# Fitting a nanobody to RaiA

The surface this nanobody covers on RaiA, a ribosome-associated translation inhibitor from a Lentisphaerota bacterium, is made largely of loops, together with the ends of the strands flanking a glycine–proline turn. All structures and binding outcomes here come from computer models, not experiments.

Target sequence: MPVEVTVRHLNISDTLQKYAQEKSSKLIEKFPAIEFVKVVLDMDGPFYTVAVSVQGGHGATVESNHKDSDMMAAINAAFDKAEAQLRKNAQRRHEVRP

Starting nanobody: QVQLQESGGGLVQAGGSLRLSCAASGNTSSLDLMGWYRQAPGKEREFVAAIRRSGTIYYADSVKGRFTISRDNAKNTVYLQMNSLKPEDTAVYYCASIDQQYWGQGTQVTVSS

Modelled complex:
């Protein structure tokens, strides 16, 4: 399984968990060198935290996190940060996977 | 399933006070982190205050010293005492079970100058 979504200290809807899974799958579609994506949905005091850990070859290894008072915003921001890092890494390496 | 019902909102002059209540009903035994958010027109929803069943309390910087959150675990009710109200506090106030993702319908607080 190339995607793992873990929920800690929270009870969230199946819809939100599925959303995090779909964001992970879309990231893998954009960057085929990704081998594994781990998403941790957690809390820090009254705030939601989302950590995205991407593992792969050819520079497809990044970590991102975001904290927000809104869970959807936290998910979106963490994935946007991860994607931006992956694009930056790919341009620096000049390596493209077919 | 948990239902949250806010009450106590209304119109008040600047410098005045209001006390909001949030009554929880249904399967309330799992509720731990309860609190209040607010949303003014055209702005994003922001955190106001939260309290755990254990009594640990959190406040946003903008309300610290003016607002007091408390809870009565026997009644499954959370309170927000709002003192020294400012026009900037005008918003719809939402009660939430933050860790369980239950939300109330909101109660309007309007602070006139």
């Amino acid at each position: 399984m190339p995607v793992e979504v873990t929920v800690r200290h929270l009870n969230i809807s199946d819809t939100l968990q599925k959303y995090a899974q779909e964001k992970s799958s879309k990231l893998i579609e954009k960057f085929p060198a990704i081998e594994f994506v781990k998403v941790v949905l957690d809390m820090d005091g009254p705030f939601y935290t989302v950590a995205v850990s991407v593992q792969g070859g050819h520079g497809a290894t990044v970590e991102s996190n975001h904290k927000d008072s809104d869970m959807m915003a936290a998910i979106n921001a963490a994935f946007d940060k991860a994607e931006a890092q992956l694009r930056k890494n790919a341009q620096r390496r000049h390596e493209v996977r077919p | 399933q948990v239902q949250l019902q806010e009450s106590g909102g209304g119109l008040v002059q600047a410098g005045g006070s209001l006390r909001l209540s949030c009554a929880a009903s249904g399967n309330t035994s799992s509720l731990d982190l309860m609190g209040w958010y607010r949303q003014a027109p055209g702005k994003e929803r922001e955190f106001v205050a939260a309290i755990r069943r254990s009594g640990t309390i959190y406040y946003a910087d903008s309300v610290k010293g003016r607002f007091t959150i408390s809870r009565d675990n026997a009644k499954n009710t959370v309170y927000l005492q709002m003192n020294s109200l400012k026009p900037e506090d005008t918003a719809v106030y939402y009660c939430a079970s933050i860790d369980q993702q239950y939300w109330g319908q909101g109660t309007q607080v309007t602070v006139s100058s």

Numbering runs sequentially along each chain, with no antibody scheme. At the start, binder L33 in CDR1 rests on target M43, while binder Y58 in CDR2 and framework F47 meet the target's G45–P46 turn. CDR3 reaches target N11 and Y48, and framework R45 forms a salt bridge with target D70.

## CDR3 and CDR1

The first design makes two CDR3 changes, I98F and Q101V, and its affinity is estimated to be higher than the starting nanobody's. Binder F98 keeps the backbone hydrogen bond to target Y48 but now packs on target P46 instead of Y48. Binder V101 gives up glutamine's hydrogen bond to Y48 and nestles against target L16, Y48 and M71, a greasy patch that plausibly suits valine better. Binder L33 also gains contact with the turn, and framework Y37 hydrogen-bonds to the backbone of target S69. Neither change can be credited alone, and both carry forward in the running best.

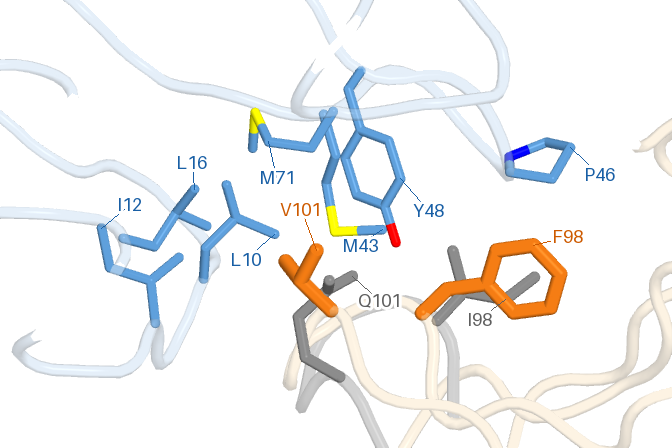
Q101V and I98F near target L16, P46, Y48 and M71, with old side chains gray, new ones orange and target residues blue. Throughout, dashed lines are the polar contacts of just the one model drawn; the discussion ignores those that don't recur across predictions.

Relative to the running best, L33V with V101I seems to strongly disfavor complex formation in the model. Binder L33 lay on the turn and V101 on the greasy patch, but the variant cannot be placed reliably. Both changes stay hydrophobic, so shape may matter at one or both sites.

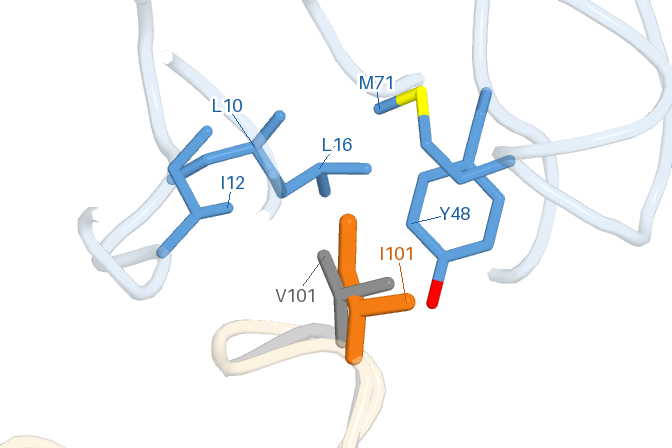
V101I beside target L16, Y48 and M71.

Incorporating L33V and F98W is predicted to reduce affinity sharply. Both original residues touch target P46, and no dependable binding arrangement emerges without them. Valine may fall short of the turn, or tryptophan may crowd it.

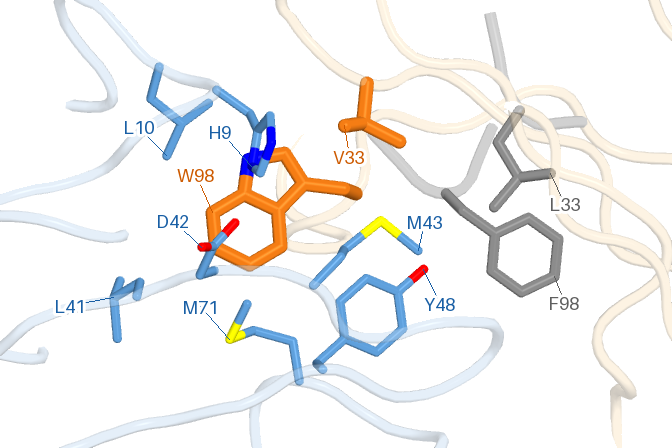
F98W and L33V near target L10, M43 and Y48.

The S30L variant's affinity is estimated to be close to that of the running best. Serine and leucine at this CDR1 position both merely graze target N11, so the added hydrophobic surface probably has little to bury against. S30 stays.

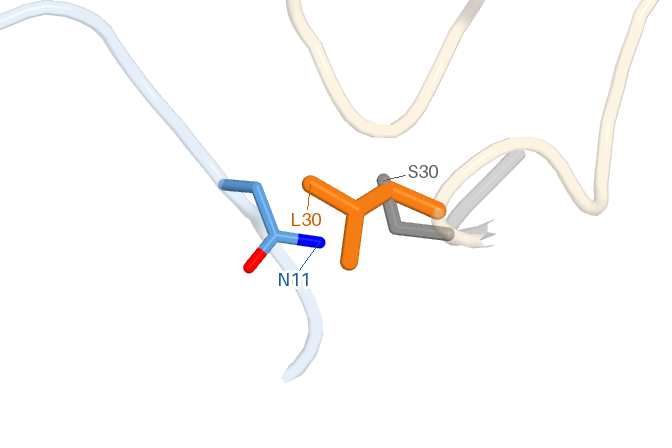
S30L beside target N11.

## The target's turn and the patch around Y48

Relative to the running best, Y58E seems to weigh heavily against the modelled complex. The binder's tyrosine covered target G45 and P46, whereas the glutamate variant finds no convincing position. Glycine and proline offer a good surface for a flat ring, but no positive charge to compensate a buried carboxylate.

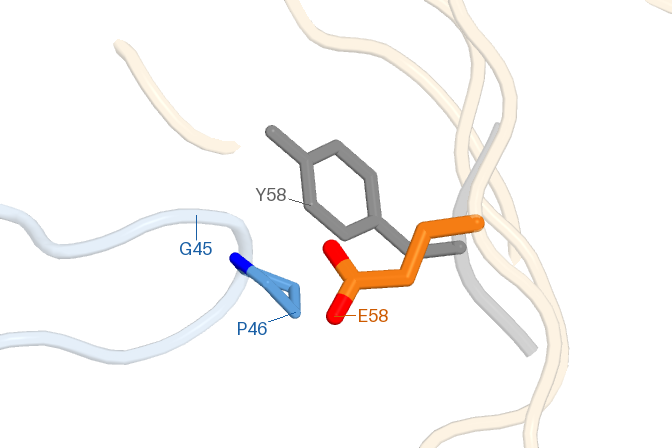
Y58E beside target G45 and P46.

Incorporating the CDR3 changes S97I and V101F is expected to reduce affinity. Binder S97 only brushed target Y48, and I97 makes no lasting contact. Binder F101 keeps target L16, Y48 and M71 and adds I12, but binder L33 loses target G45. The larger ring may nudge the nanobody off its seat, though I97 could also contribute. Reaching more of the target does not guarantee a better fit.

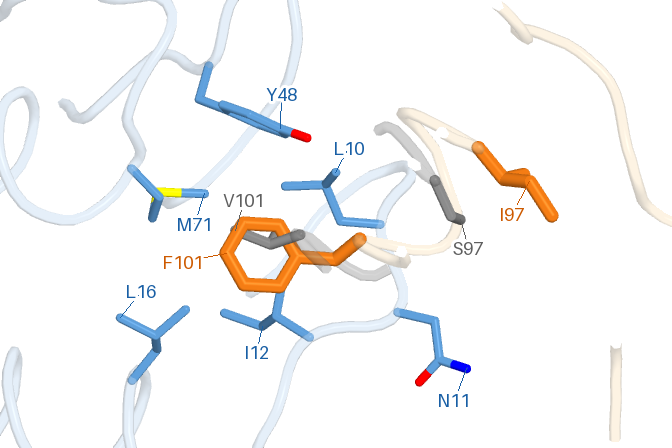
V101F and S97I near target I12, L16, Y48 and M71.

The V101G variant's affinity is estimated to be far below that of the running best. Glycine removes the side chain that lay against target L16, Y48 and M71, and the docking becomes uncertain. An unfilled patch and a floppier CDR3 are both plausible causes.

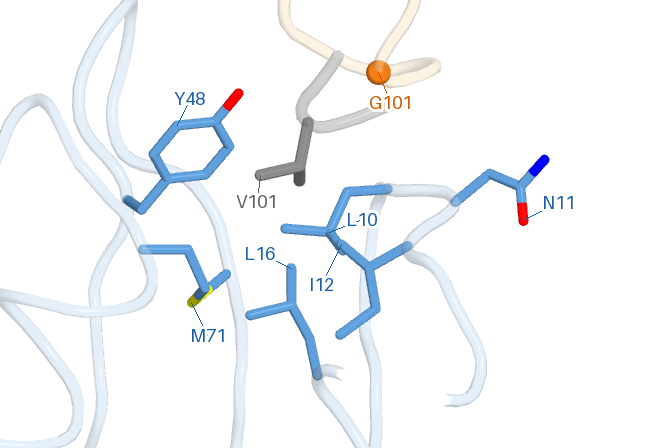
V101G beside target L16, Y48 and M71.

Relative to the running best, Y58A with F98Y seems to make the computed complex much less favorable. Both original rings lay on target P46. Alanine removes one, tyrosine adds a hydroxyl to the other, and no clear pose results. Their separate effects are unknown.

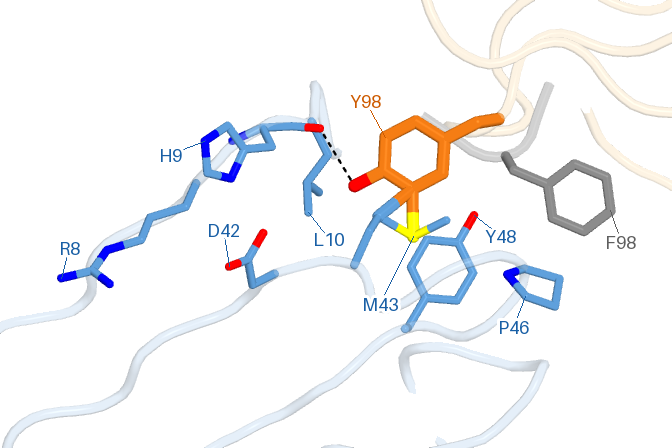
F98Y near target M43, P46 and Y48.

Incorporating Y58G is predicted to cut affinity severely. With no side chain left here to cover target G45 and P46, the nanobody has no well-defined placement. Since glycine brings no charge, the missing ring may also explain much of the glutamate result.

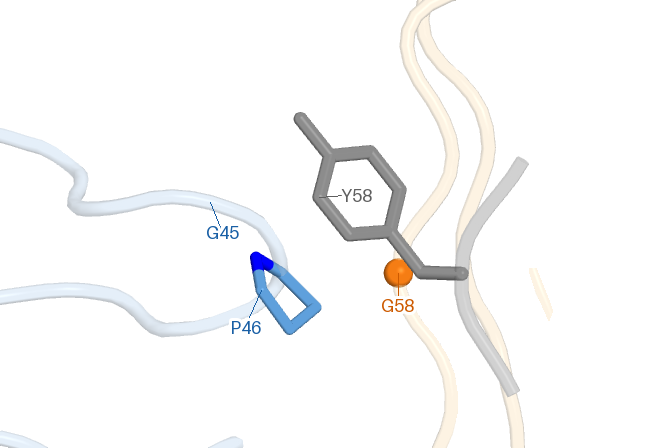
Y58G beside target G45 and P46.

The affinity of the R52L variant, changed in CDR2, is estimated to be much lower than that of the running best. Binder R52 only skims target G45, yet the leucine variant has no trustworthy pose. The contacts do not explain a loss this large.

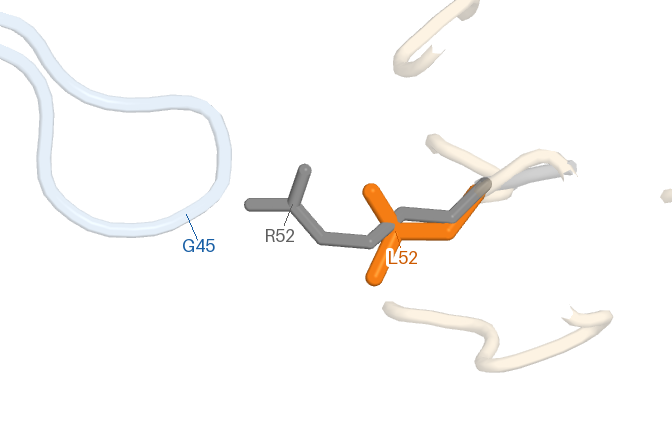
R52L near target G45, with the variant overlaid on the earlier design's pose.

Relative to the running best, L33I seems to strongly disfavor the predicted complex. Leucine rested on target G45 and P46, while its isomer leaves the binding arrangement unresolved. Isoleucine, like valine, branches next to the backbone, which may fit this spot poorly. That could also account for both L33V designs, so V101I and F98W remain unjudged on their own.

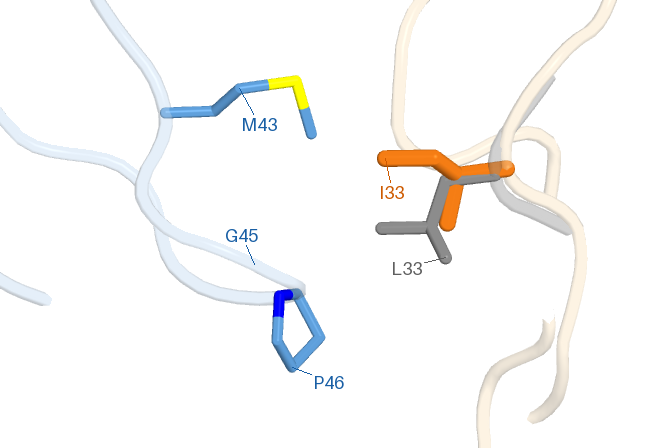
L33I near target M43, G45 and P46, superimposed on the earlier design's pose.

## The target's N11 loop and the neighboring turn

Incorporating Q100N and V101N in CDR3 is expected to reduce affinity greatly. Binder Q100 hardly meets target N11 in the running best, whereas V101 sits on the greasy patch. The variant does not dock convincingly. A polar amide facing target L16 and M71 is the likelier cause, though the changes are not separated.

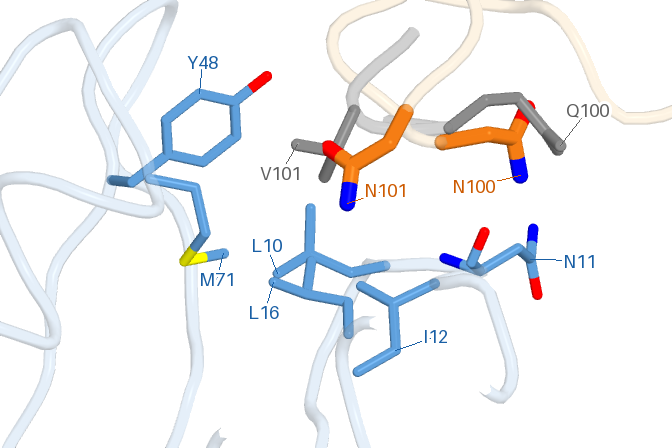
V101N and Q100N near target N11, L16, Y48 and M71, laid over the earlier design's pose.

The affinity of the F98Y and D99Y variant is estimated to fall far short of the running best. The original CDR3 residues make backbone hydrogen bonds to target Y48 and N11, respectively, and the new pair yields no reliable pose. Tyrosines can make the same backbone bonds, so side-chain crowding is a possible explanation.

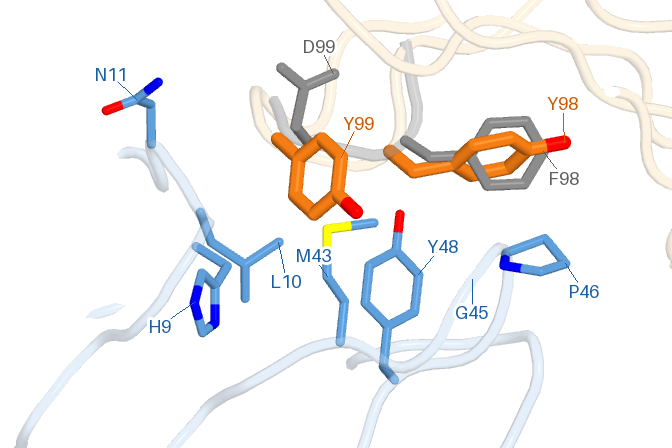
F98Y and D99Y near target N11, P46 and Y48, overlaid on the earlier design's pose.

Relative to the running best, L33Y with Y58V seems to hinder modelled complex formation severely. Both original side chains covered target G45 and P46, and the variant's position is now uncertain. Moving the aromatic ring from one site to the other apparently fails to rebuild the surface that cradles the turn.

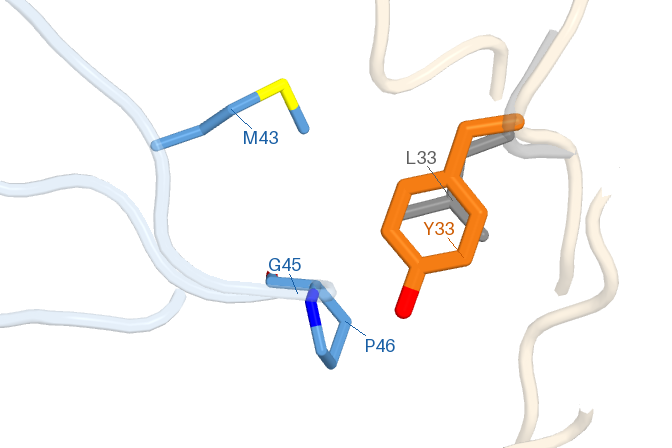
L33Y near target M43, G45 and P46, set onto the earlier design's pose.

Incorporating R52N and F98V is predicted to lower affinity steeply. The binder loses its light touch on target G45 and a ring on target P46, and no firm pose remains. Valine may be too small, but replacing R52 was already costly by itself.

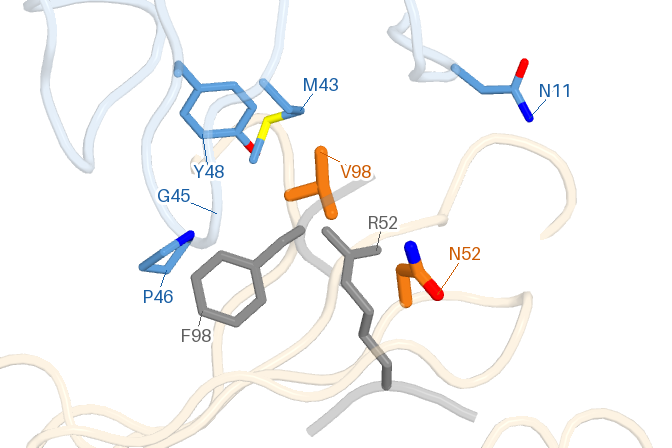
F98V and R52N near target G45, P46 and Y48.

The affinity of the Y58F and S97V variant is estimated to exceed that of the running best. Binder F58 covers target G45 and P46 as tyrosine did, suggesting that the ring matters and the hydroxyl is dispensable. Binder V97 trades serine's faint touch on target Y48 for no consistent contact. The contacts do not reveal the source of the gain, and both changes carry forward.

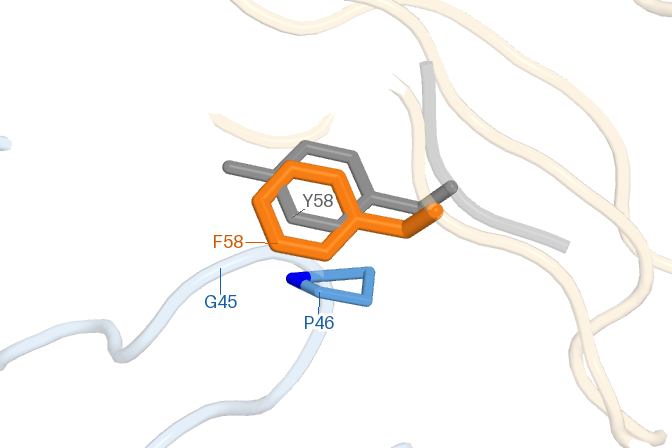
Y58F beside target G45 and P46.

Relative to this new running best, D99Q seems to favor formation of the predicted complex. Binder Q99 retains the backbone-to-backbone hydrogen bond with target N11 and adds packing on target M43. Binder V101 also reaches target I12, while binder L33 loses target G45. Glutamine is longer than aspartate and uncharged, yet slimmer than tyrosine, which may let it lie comfortably along the methionine. The change is kept.

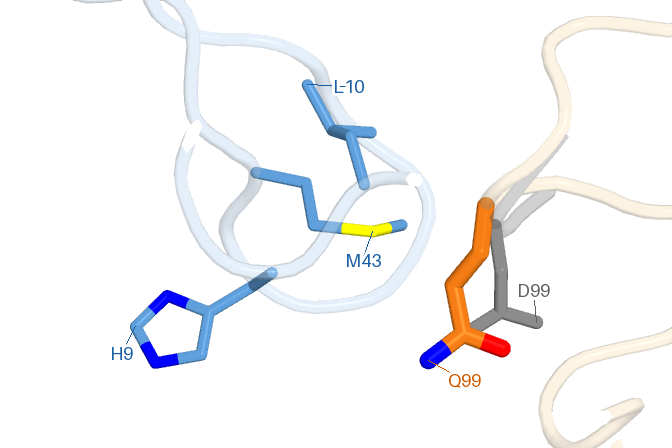
D99Q near target H9, L10 and M43.

## The whole interface

The best design overall carries Y58F, S97V, I98F, D99Q and Q101V. It is predicted to bind far better than the starting nanobody, with a confidently modelled interface.

Final nanobody: QVQLQESGGGLVQAGGSLRLSCAASGNTSSLDLMGWYRQAPGKEREFVAAIRRSGTIFYADSVKGRFTISRDNAKNTVYLQMNSLKPEDTAVYYCAVFQQVYWGQGTQVTVSS

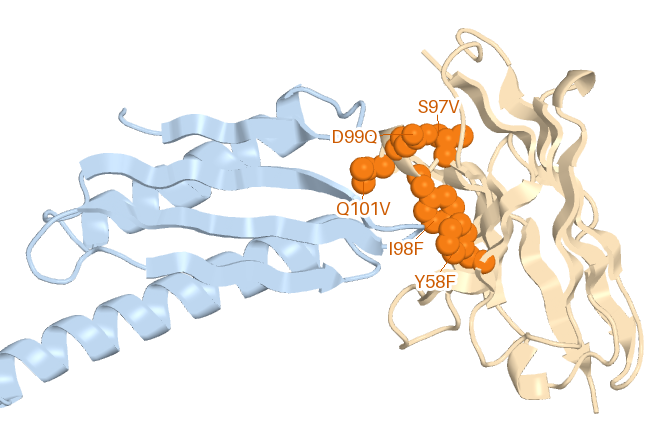
The final complex, with the target pale blue, the binder pale orange and side chains that differ from the start as orange spheres.

The predictions favor a binder that wraps the target's G45–P46 turn in hydrophobic side chains: leucine at binder position 33, an aromatic ring at 58, and phenylalanines at 47 and 98. They also favor a compact hydrophobic residue, here valine at 101, against target I12, L16, Y48 and M71, and glutamine at 99 along target M43. Polar links complete the interface: the CDR3 backbone bonds to target N11 and Y48, binder Y37 bonds to the backbone of target S69, and binder R45 pairs with target D70.

The models argue against losing the ring at binder position 58, branching next to the backbone at 33, emptying position 101, or replacing R52 despite its light contact. Bulkier rings at 98, a tyrosine at 99, and a polar or aromatic residue at 101 also look risky, although the evidence for these comes only from combined changes.